The target is the anti-sigma regulatory factor (Ser/Thr protein kinase) of Allonocardiopsis opalescens.

Target sequence: MSNLALRNSDRLRHEADAAATFRGTIAAVPDARRWTRRMLAHAGVPADVADTALLLVSELAANAVRHTRSGEPGGRFRLRVRCAAGAVRVECDDQGGRDGARPRYTMSAPDAVGGRGLALVARLSAAYGHRTAPSGGTAHVELRWPAPSRT

Starting binder sequence: GLRRRVRRFRREFRRLARRLGVSPRDARRYRRLFREIARAIRELERTGDRDEFRRRARNPLVKAYDKYGRSRTGDRLLVELADMIKELAPQ

Folding the sequences together gives this model.
Amino acid sequence: MSNLALRNSDRLRHEADAAATFRGTIAAVPDARRWTRRMLAHAGVPADVADTALLLVSELAANAVRHTRSGEPGGRFRLRVRCAAGAVRVECDDQGGRDGARPRYTMSAPDAVGGRGLALVARLSAAYGHRTAPSGGTAHVELRWPAPSRT
Amino acid sequence: GLRRRVRRFRREFRRLARRLGVSPRDARRYRRLFREIARAIRELERTGDRDEFRRRARNPLVKAYDKYGRSRTGDRLLVELADMIKELAPQ
């Protein structure tokens, strides 16, 4: 019987779904980090989870720039952030490799060329992966934390 | 169980600390990181809370990586610590 008052007076849980496109340069990575922090803060993601997500975003964006057509002149990458209760998923869309090749994704090898940050992605994320399509690829990471409303 | 995993962690952590001491610069860079992880393992022994250990150990590691770890040599040490944390507190 207090459902209306509860909904009106309770803090709103922000289930966020946001996207932004960035120039495909290493210099754009700080902008991508700032944008991501704003989205995660808006959605109420815990600060320590957000700090981890920003590190992972930096690594995904850097790999898009270094290893795909996103880093060529005029290239771009896109970040998508999706938040839910106790989880956040970040996707980084890239323009793919030349001739349809994609970056090798080796998440478990700490000394792979171009992949040391990806080794940390594999160790710090709850889920991760890369999907390839002719128009480009998408790398993703997921972080989780205990949500208070799920006890 | 947990006691066995903690003993393994402490053994490897000591090994890394000795390796760190070979470079005075690396020792200064990562001193706070190693102190905070040592504190986190002591709390884990007191409480048994692996999720809290993971959070307490992960946060300083993320900060150290963001500040220093993009060099090839720093990356290796931080990845070894991340593996050790994951082995002790998987999730």

All structures and changes in binding described here are computed predictions, not measurements.

What does Asp83→Arg do in the binder's fourth helix, where the aspartate packs against the target's Arg123 and forms a salt bridge with it? Predicted affinity decreases sharply, and no reliable pose emerges. Reversing the charge probably turns an attraction into a repulsion.

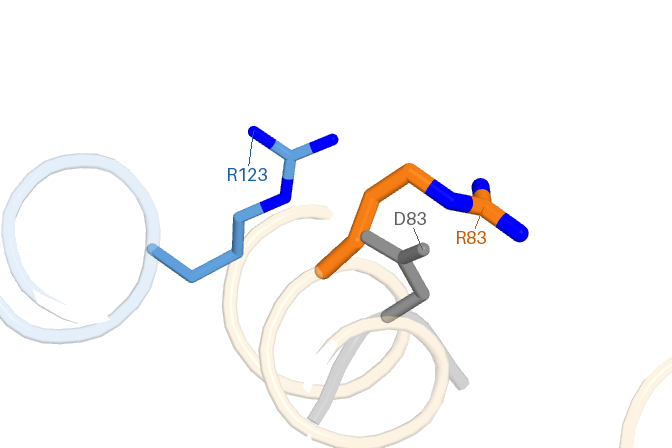
Asp83→Arg beside the target's Arg123, with the old side chain gray, the new one orange and target residues blue. Only one of the repeated predictions is pictured each time, with dashes for its possible hydrogen bonds; the text counts only contacts that most of the models share.

Can threonine stand in for valine? Val79→Thr, in the same helix, changes a residue resting on the target's Ala119, Leu120 and Arg123. The candidate falls far behind in the prediction and cannot be placed with confidence. The two side chains are similar in shape, so the likely cost is a hydroxyl where the target favors a methyl.

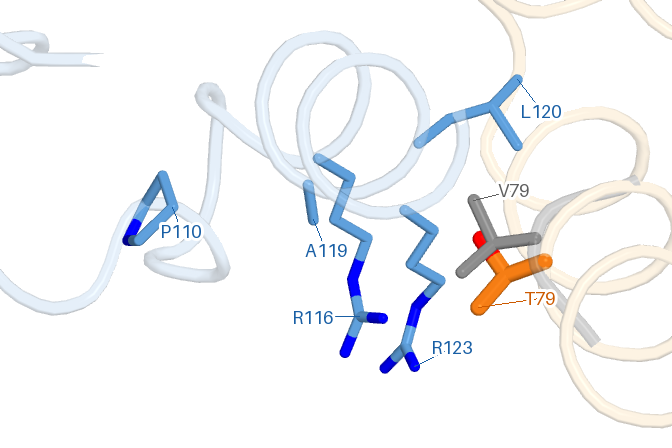
Val79→Thr with the target's Pro110, Arg116, Ala119, Leu120 and Arg123.

What about Leu2→Ile, at a first-helix position with no stable target contact? It outperforms the starting design in silico and becomes the current lead. Ile2 makes no stable contact either. Elsewhere, the binder's Val62 gains packing on the target's Asp51, and its Arg76 approaches the like-charged target Arg116. These shifts do not clearly explain the gain.

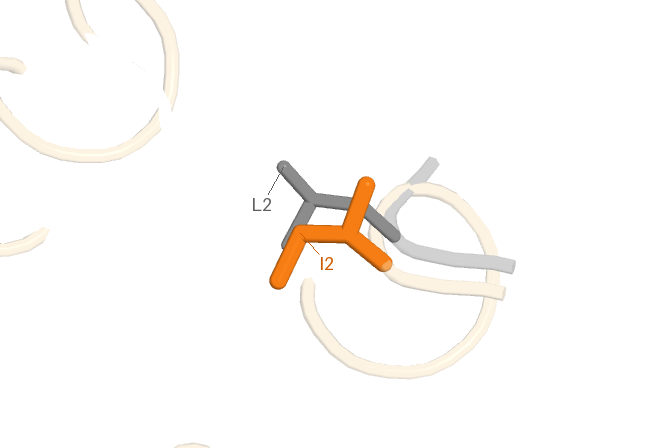
Leu2→Ile, with no target residue near enough to be drawn.

How does Asp83→Glu fare, lengthening the acid that pairs with the target's Arg123? Predicted binding is reduced. Glutamate keeps both the salt bridge and the packing, but the two contacts that appeared with Ile2 vanish. The extra methylene may nudge the binder out of its preferred position.

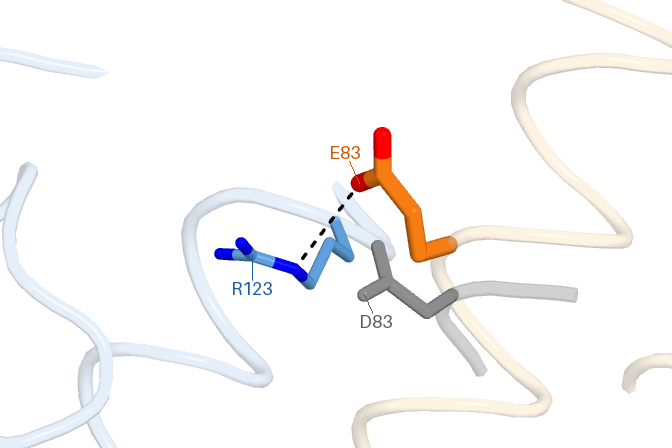
Asp83→Glu beside the target's Arg123.

Are two positive side chains interchangeable? Lys86→Arg replaces a fourth-helix lysine that hydrogen-bonds to the backbone of the target's Ala122 and packs on Arg123. The modelled interface deteriorates badly. Arginine keeps the hydrogen bond but loses the packing. The binder's Leu61 gains contact with the target's Leu124, while Val62 leaves target Asp51 and Gln91 loses its hydrogen bond to target Arg144. The broader guanidinium group may fit poorly here.

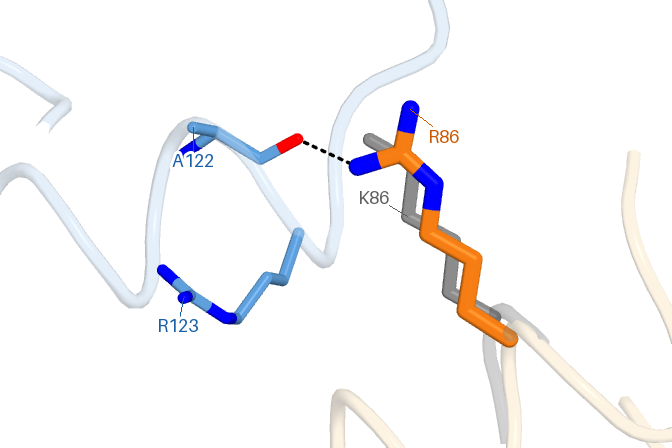
Lys86→Arg with the target's Ala122 and Arg123.

What happens with Ala82→Gly, which removes a fourth-helix methyl lying against the target's Arg123? The candidate underperforms by a wide margin in silico, with no dependable pose. Glycine probably both leaves a gap and loosens the helix.

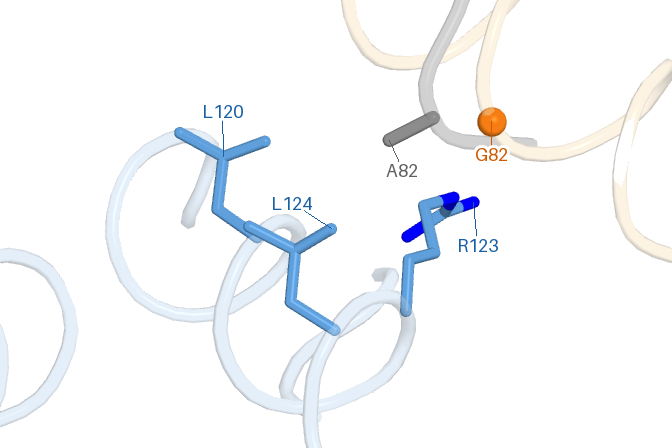
Ala82→Gly, overlaid on the earlier design's pose, with the target's Leu120, Arg123 and Leu124.

And Arg76→Gly, where a fourth-helix arginine sits near the target's equally positive Arg116? Predicted affinity decreases. Gly76 has no lasting target contact, and the binder's Arg70 now lies near the target's Arg33, another pair of like charges. Any relief from repulsion may be outweighed by glycine's poor support for a helix.

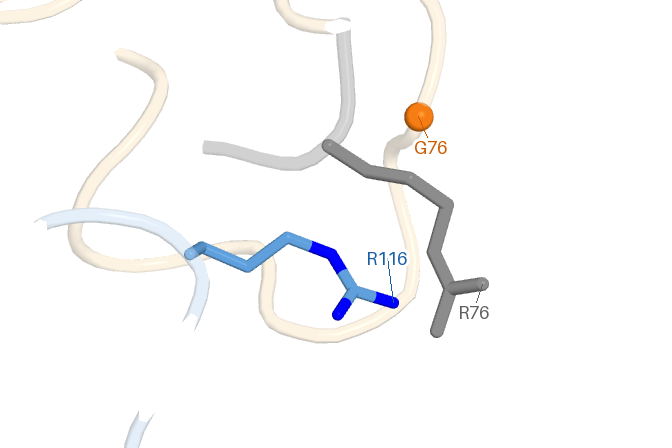
Arg76→Gly near the target's Arg116.

What does Gln91→Val do at the binder's C-terminus, where glutamine packs on the target's Ala126 and hydrogen-bonds to the backbone of Arg144? It comes out far behind in the prediction. Valine only grazes Ala126, and its side chain cannot hydrogen-bond, which may explain the loss. The binder's Val79 also leaves the target's Ala119, although binder Asp51 picks up target Pro146.

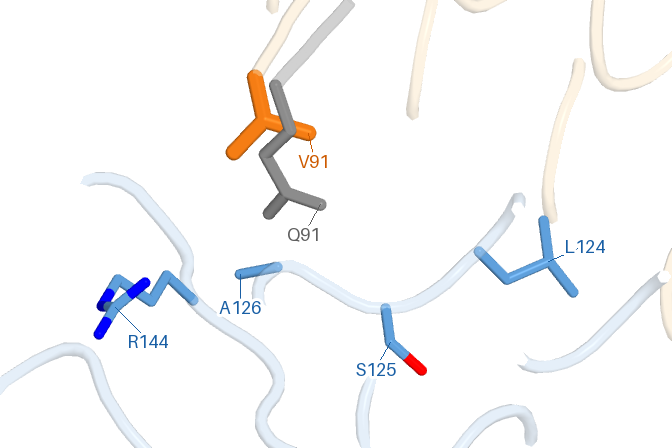
Gln91→Val with the target's Leu124, Ser125, Ala126 and Arg144.

What if a charge is traded for a ring? Asp66→Phe, in the third helix, replaces an acid that forms a salt bridge with the target's Arg33. The modelled interface improves, and this candidate, which retains Ile2, becomes the current lead. Phenylalanine packs against Arg33 and also the target's Leu54 and Leu55. Covering this nonpolar surface seems to be worth more than the ion pair.

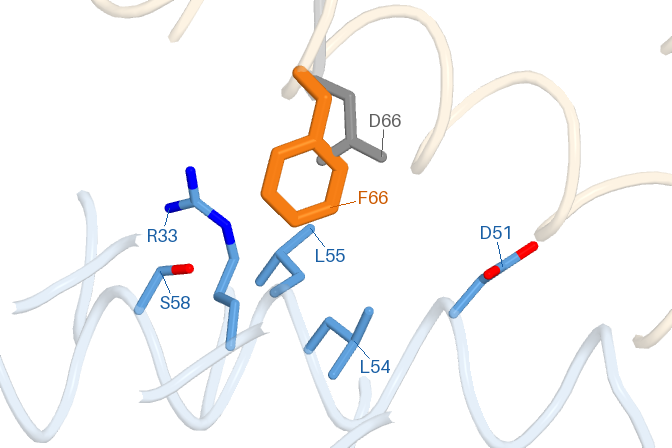
Asp66→Phe with the target's Arg33, Asp51, Leu54, Leu55 and Ser58.

How does a ring behave in Gln91→Tyr, replacing the terminal glutamine that touches the target's Ala126 and the Arg144 backbone? Predicted binding is greatly reduced. Tyrosine hydrogen-bonds to the target's Leu124 backbone and packs on Ser125, Ala126 and Arg144, and binder Asn59 gains a hydrogen bond to target Asp51. But three binder contacts go: Arg70 with the target's Glu59, Ala82 with Leu124, and Lys86 with Ala122. Accommodating the ring apparently disturbs the main interface.

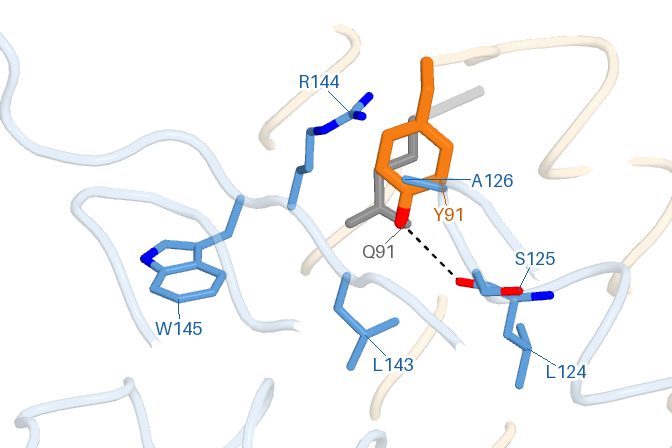
Gln91→Tyr with the target's Leu124, Ser125, Ala126, Leu143, Arg144 and Trp145.

With Phe66 in place, what does Asp83→Glu do to the acid paired with the target's Arg123? Predicted affinity drops steeply, and this time no trustworthy pose is found. In both backgrounds the shorter acid is favored, suggesting that reach matters here as well as charge.

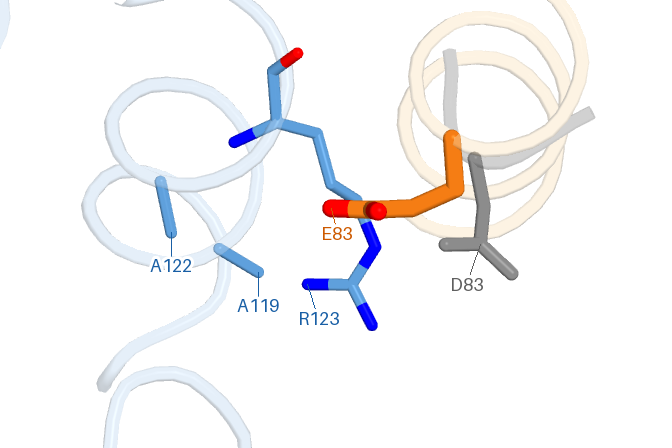
Asp83→Glu, overlaid on the earlier design's pose, with the target's Ala119, Ala122 and Arg123.

What follows from Arg72→Glu, reversing a fourth-helix charge that has no persistent target contact? The candidate underperforms in silico. Glutamate merely brushes the target's Arg116 without forming a salt bridge, and binder Arg70 moves away from the like-charged target Arg66. Neither change accounts for the decline.

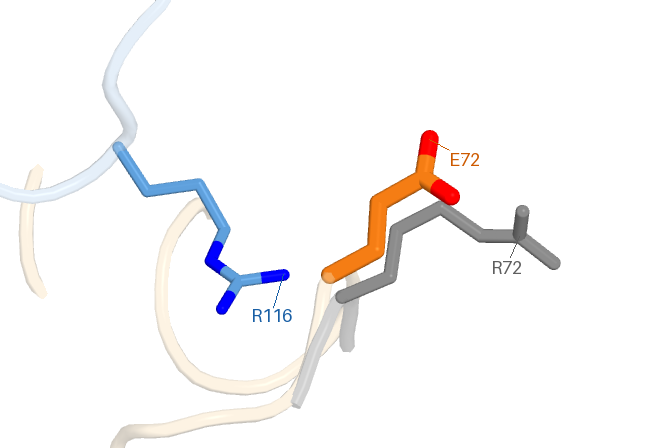
Arg72→Glu near the target's Arg116.

How about Asp75→Glu, which extends a fourth-helix acid packed against the target's Arg116? It lands far behind the current lead in the prediction, and its placement is uncertain. Since the charge is the same, the longer, more flexible side chain is the probable cause.

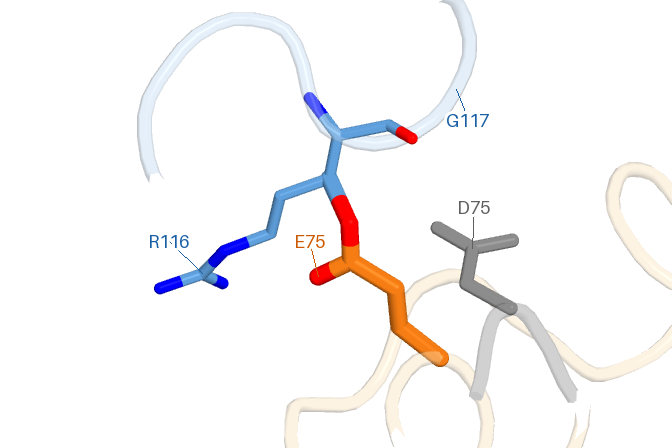
Asp75→Glu with the target's Arg116 and Gly117.

What does Arg54→Val/Tyr65→Lys do to the third helix? Arg54 has no regular target contact, while Tyr65 packs on the target's Leu55, Glu59 and Leu120 and hydrogen-bonds to Glu59. Predicted binding is severely reduced, with no credible pose. Lysine could pair with Glu59 but would hardly replace a ring between two leucines. That is a plausible cause, though neither mutation is tested alone.

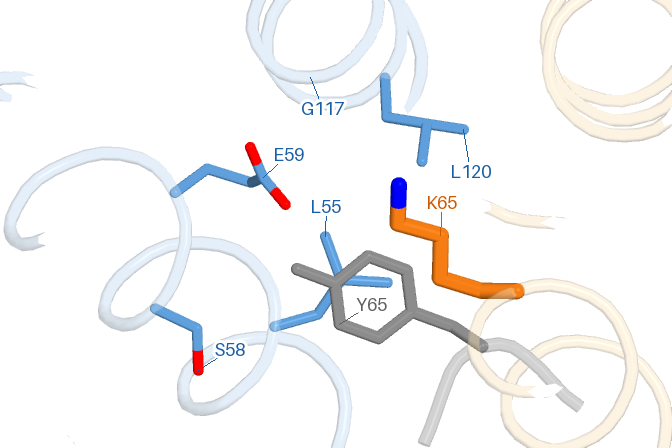
Tyr65→Lys, overlaid on the earlier design's pose, with the target's Leu55, Ser58, Glu59, Gly117 and Leu120.

What of Arg55→Tyr/Asp75→Glu? Arg55, in the third helix, packs and forms a salt bridge with the target's Asp48, and Asp75 rests on the target's Arg116. The candidate heavily underperforms in silico and yields no convincing pose. Tyrosine cannot form the salt bridge, but Asp75→Glu alone already causes a large predicted loss, so the effect of Tyr55 remains unknown.

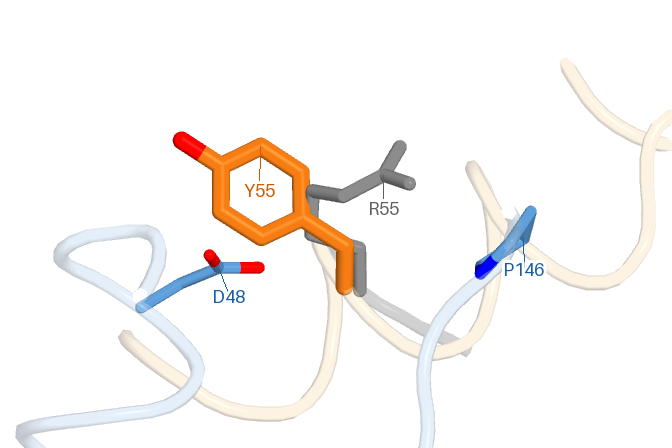
Arg55→Tyr, overlaid on the earlier design's pose, with the target's Asp48 and Pro146.

What happens in the loop between the third and fourth helices with Arg70→Gly? This arginine forms a salt bridge with the target's Glu59 while lying near the positive target Arg66. The modelled interface deteriorates markedly. Glycine holds no steady contact, and the binder's Val79, Ala82 and Lys86 lose their contacts with the target's Ala119, Leu124 and Ala122, respectively. The salt bridge may help to seat the whole fourth helix.

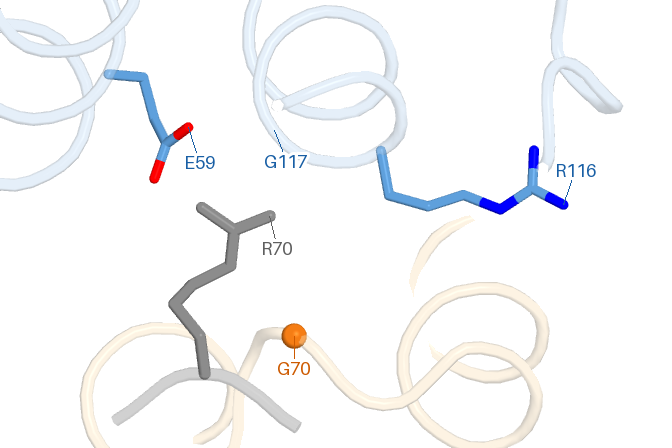
Arg70→Gly with the target's Glu59, Arg116 and Gly117.

How does Asn59→Arg/Arg76→Asp fare? Asn59, in the third helix, only skims the target's Asp48, and Arg76, in the fourth, now scarcely reaches the target's Arg116. The pair comes out ahead in the prediction and joins the current lead. Arg59 forms a salt bridge with Asp48 and Asp76 forms one with Arg116, while binder Arg70 is no longer close to target Arg66. Matching opposite charges probably helps, but the credit cannot be divided between the two mutations.

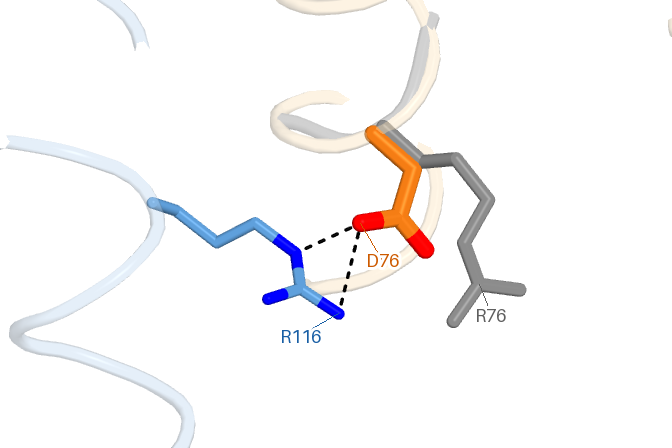
Arg76→Asp beside the target's Arg116.

This candidate is the best overall. It carries Leu2→Ile/Asn59→Arg/Asp66→Phe/Arg76→Asp, has a confidently modelled interface, and far outperforms the starting design in silico.

Final binder sequence: GIRRRVRRFRREFRRLARRLGVSPRDARRYRRLFREIARAIRELERTGDRDEFRRRARRPLVKAYFKYGRSRTGDDLLVELADMIKELAPQ

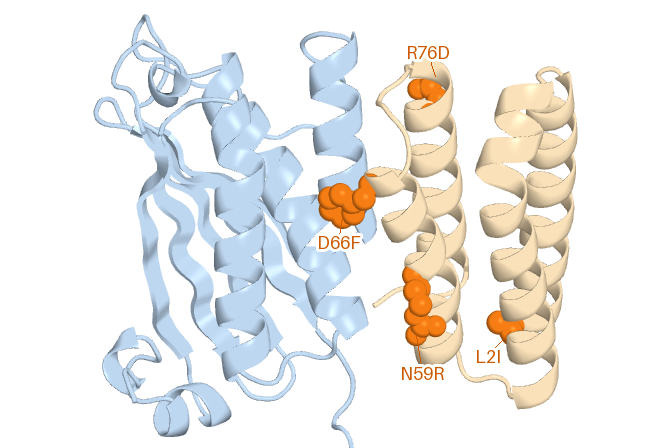
The final complex, with the target pale blue, the binder pale orange and the side chains that differ from the start as orange spheres.

So what does this target want from a binder? The predictions favor nonpolar packing on its helices, bordered by matched charges. From the binder's third helix, Val62, Tyr65 and Phe66 cover the target's Leu55, with Tyr65 also reaching Leu120 and Glu59, and Phe66 reaching Arg33 and Leu54. From the fourth, the small nonpolar Val79 and Ala82 fit against the surface formed by the target's Ala119, Leu120, Arg123 and Leu124.

Around that core, the models favor short acids at binder positions 75 and 83, facing the target's Arg116 and Arg123, along with arginine at 70 for the target's Glu59 and lysine at 86 for the Ala122 backbone. Arg59 and Asp76 are supported as a pair, meeting the target's Asp48 and Arg116. Binder Arg55 and Arg58 add contacts with target Asp48 and Leu124, though neither is tested alone. Glutamine is preferred to valine or tyrosine at 91, even though it is not among the final model's contacts.

The predictions argue against lengthening the acids at 75 and 83, reversing the charge at 83 or 72, putting threonine at 79 or arginine at 86, and introducing glycine at 70, 76 or 82. Even conservative swaps can be costly on this surface, and extra contacts at one position appear to help only if the rest of the interface stays in place.